# Nanobody design review: a DUF2787 protein

The target is a DUF2787 domain-containing protein from Vibrionaceae, possibly a single domain of it.

Target sequence: MDKPTTKNSLNFKSNQFPISEKLYLSIENAVNQTTPKELPNALTINFRDTTYSAENGGFHPVEIMICRDSDNLWEISYITDFAYSGGPYPELGIELDFNFKHNTFQQMSLATTLLNTRDVIEFYQIWENNFLSYIAIGAFDQVKVSM

Starting nanobody: EVQLVESGGGVVQPGGSLRLSCAASGFTSSNDVMYWYRQAAGIERELIASILKRDRTNYVDSVKGRFTISRDNSENTMYLQMNSLRAEDTGLYYCAKLPGSLIGSIGGNFEDLAVWGQGTLVTVSS

The target site spans a helical face from Phe123 to Ile137, the following stretch to Asp141, loop residues between Asp49 and His60, and strand residues Glu95, Leu96 and Gln107. All structures and outcomes here are computed predictions, with nothing measured at the bench. Numbering is sequential along each chain, and residues belong to the binder unless identified as the target's.

## 1. Leu98→Tyr/Ile103→His/Phe110→Asp

If the binder takes these CDR3 substitutions, it is predicted to bind far less strongly. Leu98 and Ile103 originally rest against target Phe59, and Phe110 against target Asn130, Ser133, Tyr134 and Ile137. More polar replacements may suit these partly hydrophobic surfaces poorly, but the candidate cannot be placed reliably.

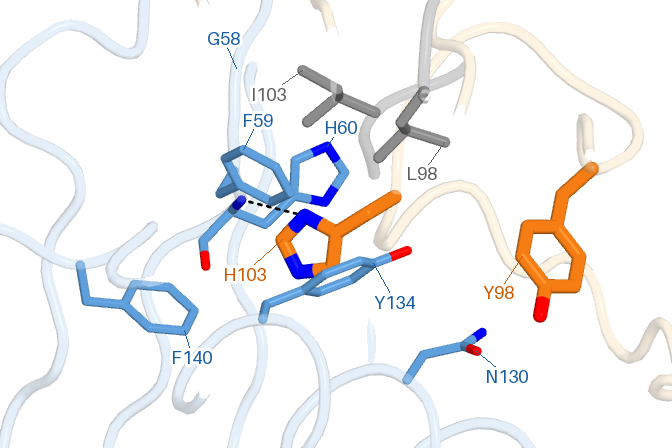
Ile103→His and Leu98→Tyr near target Phe59, His60 and Tyr134, with old side chains gray, new ones orange and target residues blue. The close-ups each come from a single predicted structure, whose polar contacts are dashed; the text counts only contacts that most of the models share.

## 2. Ile106→Gly/Asn109→Leu/Glu111→Gly

With these substitutions, predicted binding comes out weaker than for the starting design. The glycines give up Ile106's packing against target Leu96 and Phe123 and Glu111's hydrogen bond to target Asn129. Residue 109 leaves target Ile126, and the binder sits differently. Lost side chains and a looser CDR3 could both contribute.

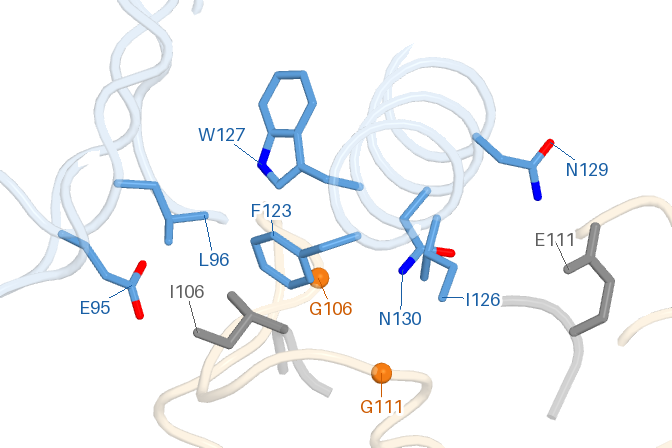
Ile106→Gly and Glu111→Gly with target Leu96, Phe123 and Asn129.

## 3. Asn58→His

Should the binder carry Asn58→His in CDR2, its affinity is expected to rise, making this the current lead. Both residues hydrogen-bond to the backbone of target Ala136 and lie against target Ile137 and Gly138. Elsewhere, Asn109 loses its packing against target Ile126. The contacts do not explain the gain.

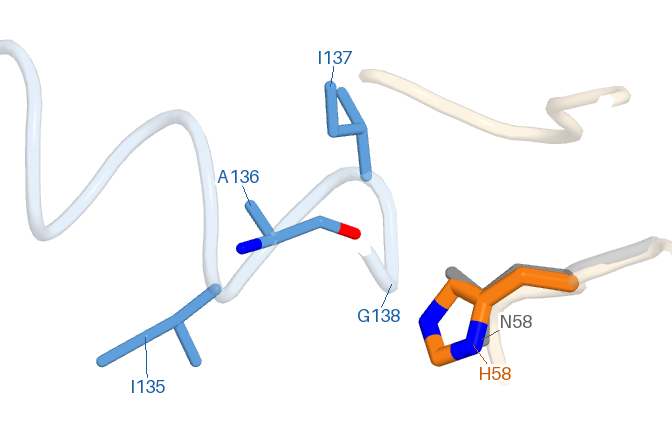
Asn58→His beside target Ala136, Ile137 and Gly138.

## 4. Ser50→Leu

For Ser50→Leu, the predicted direction of binding is sharply downward. This CDR2 serine touches target Ile137 and hydrogen-bonds to its backbone. Leucine loses the bond and additionally reaches target Phe59, in an altered binding pose. Its bulk may not fit the original arrangement.

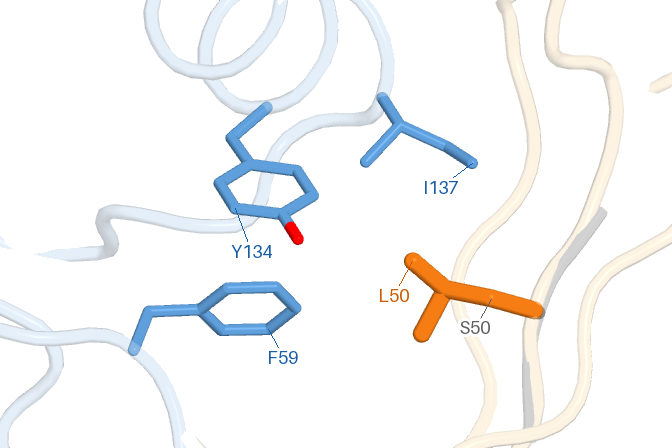
Ser50→Leu near target Phe59 and Ile137, with the old binder superposed on the new pose.

## 5. His58→Asn/Ile106→Pro/Gly108→Ile/Phe110→Pro

If the current lead is changed this way, it is predicted to bind much less strongly, and no dependable pose emerges. Besides undoing His58, the candidate removes two hydrophobic side chains that meet the target helix. Proline restricts the backbone and lacks an amide hydrogen, so it may disrupt CDR3's backbone bonds to target Asn130.

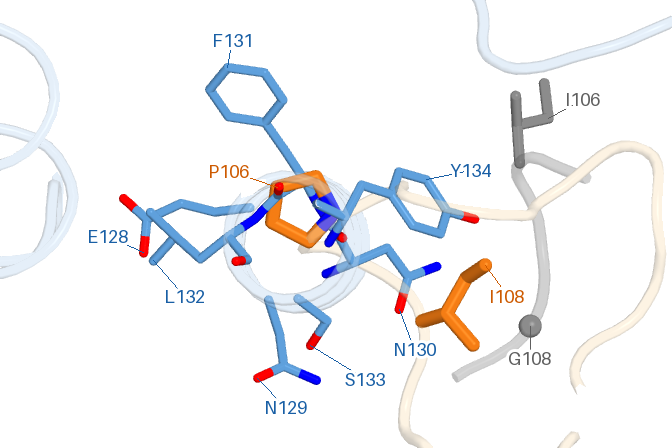
Ile106→Pro and Gly108→Ile, overlaid on the earlier pose, near target Asn129, Asn130 and Tyr134.

## 6. Gly104→Asn/Gly108→Ile/Phe110→Val

With this trio, modelled binding comes out stronger than for the current lead, and all three carry forward. Gly104 only grazes the target, whereas Asn104 hydrogen-bonds to target Asp81 and, through its backbone, target Glu95. Positions 108 and 110 keep their backbone bonds to target Asn130, although valine covers less of the helix. Leu102 replaces Ile103 against target Phe59, suggesting a loop rearrangement that cannot be credited to one substitution.

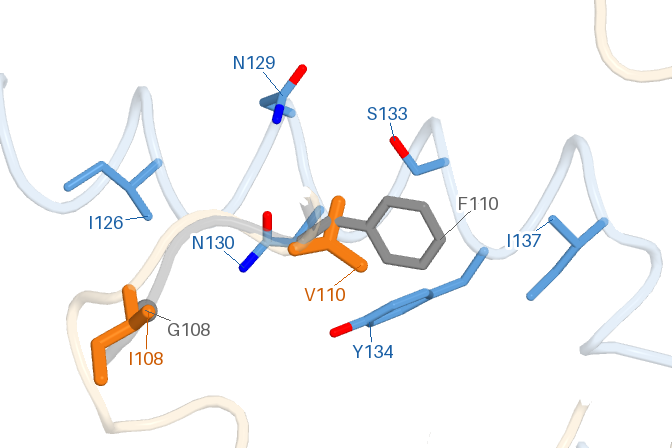
Phe110→Val and Gly108→Ile with target Asn130, Ser133 and Tyr134.

## 7. Lys53→Arg/Arg54→Gly/Gly100→Ala/Ser105→Arg

Should the binder carry these four, its computed affinity rises, and it becomes the current lead. Arg53 keeps lysine's hydrogen bonds to target Thr51 and Gly57 and adds one to the backbone of target Asn56. The other positions shed contacts: 54 with target Thr51, 100 with target Gly58, and 105 with target Glu95 and Gln107.

Meanwhile, Leu52 and Ile103 settle against target Phe59, and Asn104 bonds to the backbone of target Gly58. The benefit may lie in this refitting around the target loop.

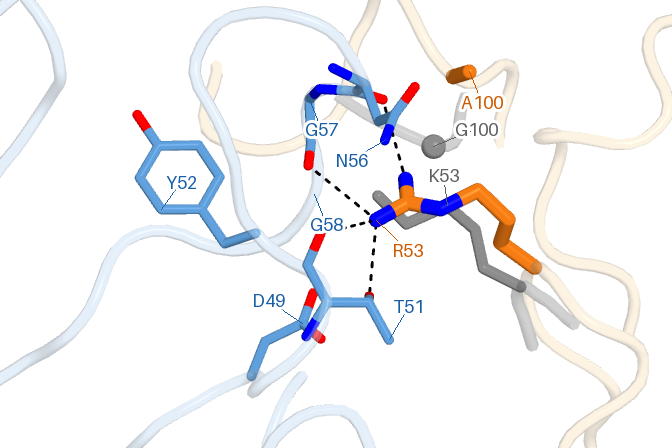
Lys53→Arg and Gly100→Ala near target Thr51, Asn56, Gly57 and Gly58.

## 8. His58→Asn/Ile103→Arg/Asn104→Gly/Gly107→Leu

Predicted binding moves downward with this set. Arg103 abandons target Phe59, and Gly104 loses hydrogen bonds to target Gly58, His60 and Tyr134. Leu107 gains target Phe123, but Ile106 loses it. Position 58 keeps its contacts, though its reversal may also cost something, given candidate 3.

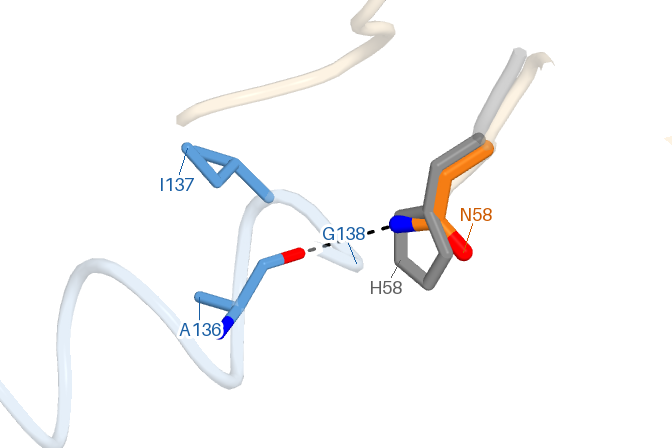
His58→Asn beside target Ala136, Ile137 and Gly138.

## 9. Arg53→Lys/Gly107→Tyr/Glu111→Lys

If these substitutions are made, the binder is expected to bind less strongly. Lys53 drops the bond to target Asn56, and Lys111 loses glutamate's hydrogen bonds to target Asn129 and Ser133, plausibly because its side chain cannot accept them. Tyr107 adds a bond to target Gln107 and packing against target Phe123, without rescuing the candidate.

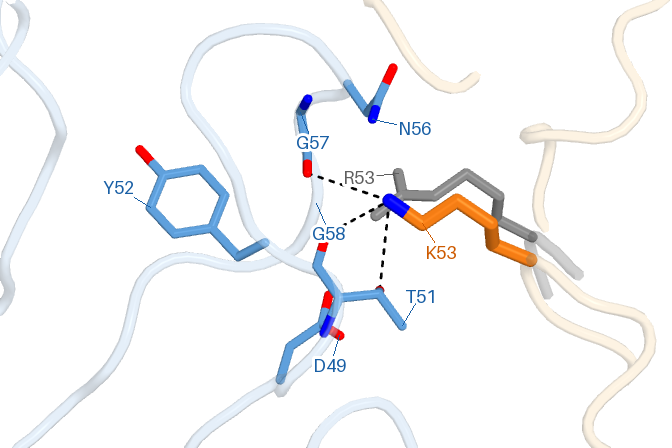
Arg53→Lys with target Thr51, Asn56 and Gly57.

## 10. Arg53→His/Arg56→Leu/Val110→Ala

With these changes, computed binding is far weaker than for the current lead, and the binder's placement is uncertain. Leucine cannot reproduce Arg56's salt bridge to target Asp49 or its bonds to the backbone of target Gly138 and Ala139. That is a plausible cause, although the shorter side chains at 53 and 110 may contribute.

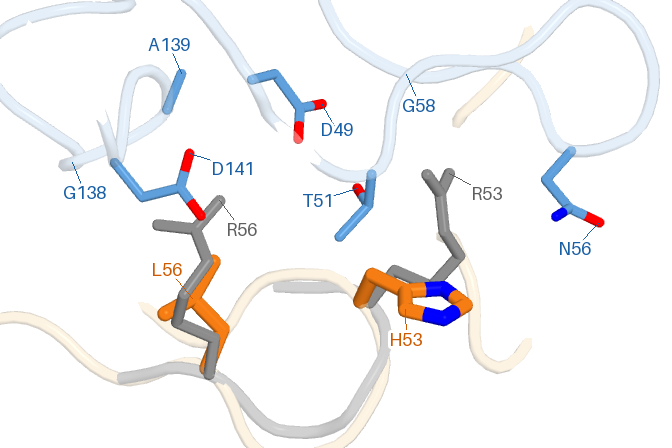
Arg53→His and Arg56→Leu, overlaid on the earlier pose, near target Asp49, Thr51 and Asp141.

## 11. Ala114→Leu

Should the binder carry Ala114→Leu, its predicted affinity rises, and the substitution joins the current lead. Neither residue at this CDR3 position keeps contact with the target. Elsewhere, Arg56 trades its bond to target Gly138 for a salt bridge with target Asp141. The effect seems indirect, perhaps through loop support.

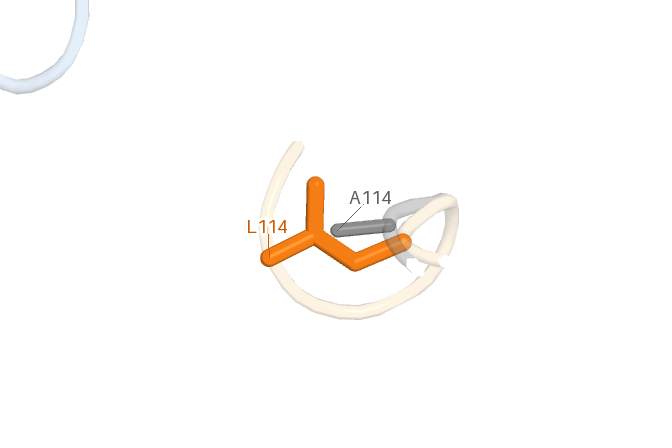
Ala114→Leu, with no target residue near enough to draw.

## 12. Arg105→Lys

For Arg105→Lys, predicted binding shows essentially no movement, so Arg105 stays. Both positively charged side chains merely brush target Asn130 and Tyr134, consistent with a peripheral position.

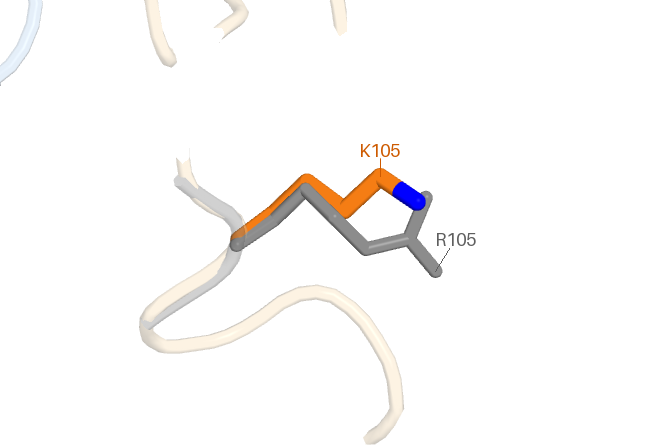
Arg105→Lys, with no target residue within drawing range.

## 13. Ser50→Asp

If Ser50 becomes aspartate, the binder is predicted to bind about as strongly, and serine is retained. Aspartate still touches target Ile137 but loses the bond to its backbone, while Leu52 shifts from target Phe59 and Ala139 to target Ile137. The bond thus looks dispensable, pointing to bulk or hydrophobicity as leucine's problem in candidate 4.

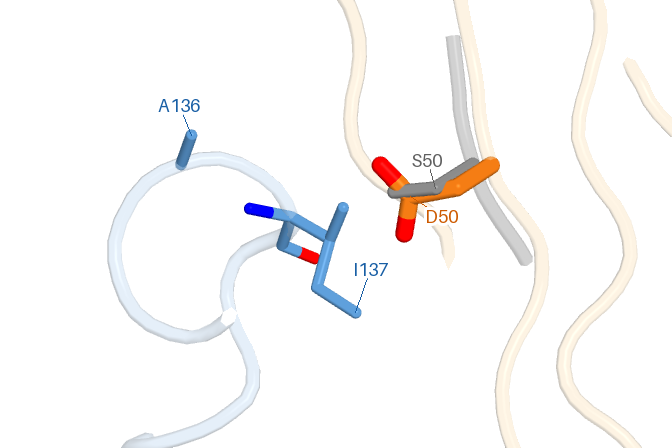
Ser50→Asp beside target Ala136 and Ile137.

## 14. Val33→Thr/Arg56→Leu/Leu98→Gly/Ile108→Thr

With this combination, modelled binding comes out much weaker, with no trustworthy pose. It removes the charge that pairs with target Asp49 and Asp141, and puts a hydroxyl where CDR1's Val33 meets target Phe59. Leu98 hardly reaches the target and Ile108 bonds through its backbone, so those substitutions might act through loop shape.

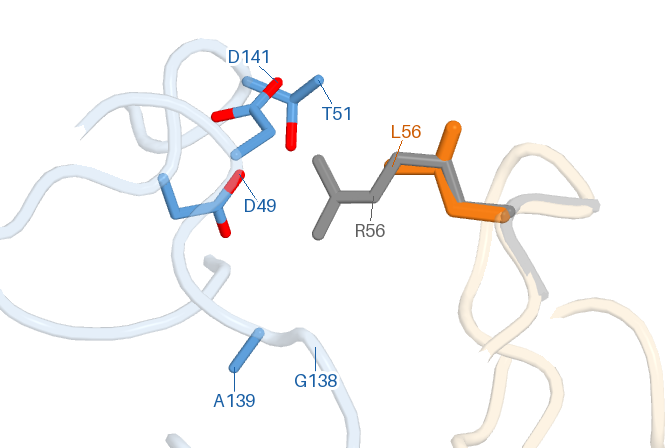
Arg56→Leu, overlaid on the earlier pose, near target Asp49, Ala139 and Asp141.

## 15. Tyr35→Met/Ser50→Lys/Arg56→Thr/Val110→Glu

Should the binder carry this set, its expected affinity falls steeply. Tyr35 and Ser50 normally meet target Ile137, where a long lysine may be crowded. Threonine cannot supply Arg56's salt bridges, and glutamate brings charge where Val110 rests against target Asn130. Without a reliable structure, the cause remains unresolved.

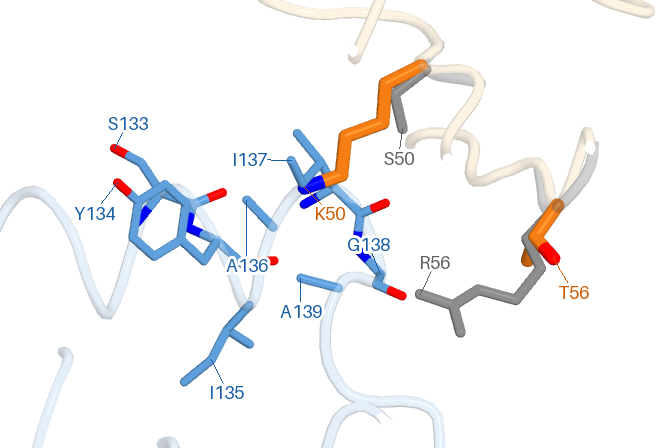
Arg56→Thr and Ser50→Lys, overlaid on the earlier pose, near target Ile137, Gly138 and Ala139.

## 16. Arg53→Leu

Predicted binding stays roughly level with Arg53→Leu, leaving the current lead unchanged. Leucine gives up the hydrogen bonds to target Thr51, Asn56 and Gly57 and only skims that loop. This network apparently adds little, which cautions against crediting Arg53 for candidate 7.

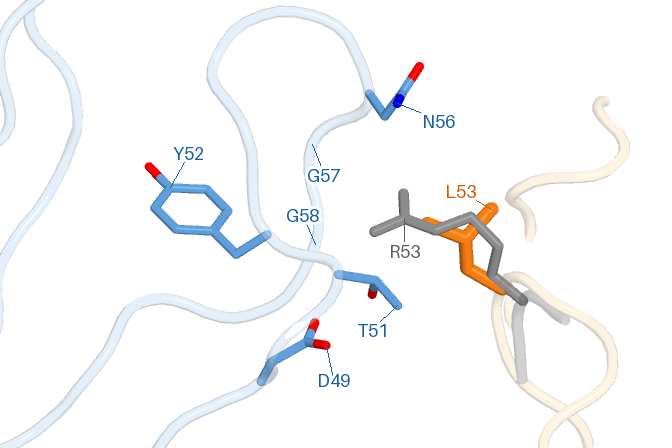
Arg53→Leu with target Thr51, Asn56 and Gly57.

## 17. His58→Asn/Asn104→Gly/Ile108→Gly/Val110→Phe

If these four positions revert, the binder is predicted to bind far less strongly. Gly104 loses asparagine's hold on the target loop, and Arg56 loses its salt bridge to target Asp49. The bonds from 58 to target Ala136 and from 108 and 110 to target Asn130 persist, and Phe110 even covers more helix. The substitutions from candidates 3 and 6 appear to matter as a group.

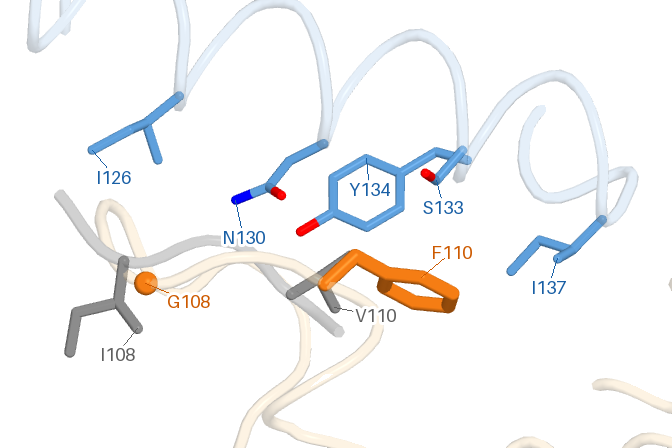
Val110→Phe and Ile108→Gly near target Asn130, Ser133 and Tyr134.

## The resulting design and the target's preferences

Candidate 11 is the best overall, with a confidently modelled interface and far stronger predicted binding than the start. It carries Lys53→Arg/Arg54→Gly/Asn58→His/Gly100→Ala/Gly104→Asn/Ser105→Arg/Gly108→Ile/Phe110→Val/Ala114→Leu.

Final sequence: EVQLVESGGGVVQPGGSLRLSCAASGFTSSNDVMYWYRQAAGIERELIASILRGDRTHYVDSVKGRFTISRDNSENTMYLQMNSLRAEDTGLYYCAKLPASLINRIGINVEDLLVWGQGTLVTVSS

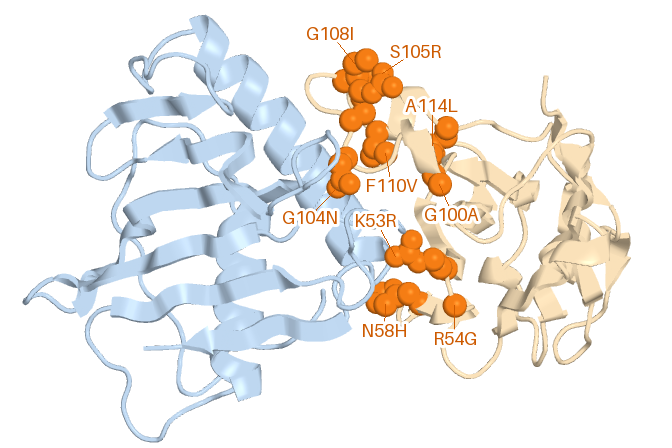
The final complex, with the target pale blue, the binder pale orange and side chains that differ from the start as orange spheres.

The predictions favor histidine at 58, beside target Ala136 to Gly138, and leucine at 114, away from the interface. These are the only gains isolated by single substitutions. Contacts and grouped changes also support arginine at 56 for target Asp49 and Asp141, asparagine at 104 for target Gly58 and His60, and hydrophobic residues at 33, 52 and 103 around target Phe59.

Along the helix, the predictions favor a hydrophobic residue at 106 against target Phe123, backbone bonds from 108 and 110 to target Asn130, and a hydrogen-bond acceptor such as glutamate at 111. Position 53 tolerates leucine, 105 lysine and 50 aspartate. The predictions argue against leucine at 50 and, less certainly because the changes come in groups, against removing Arg56, placing charge at 110, or introducing prolines at 106 and 110.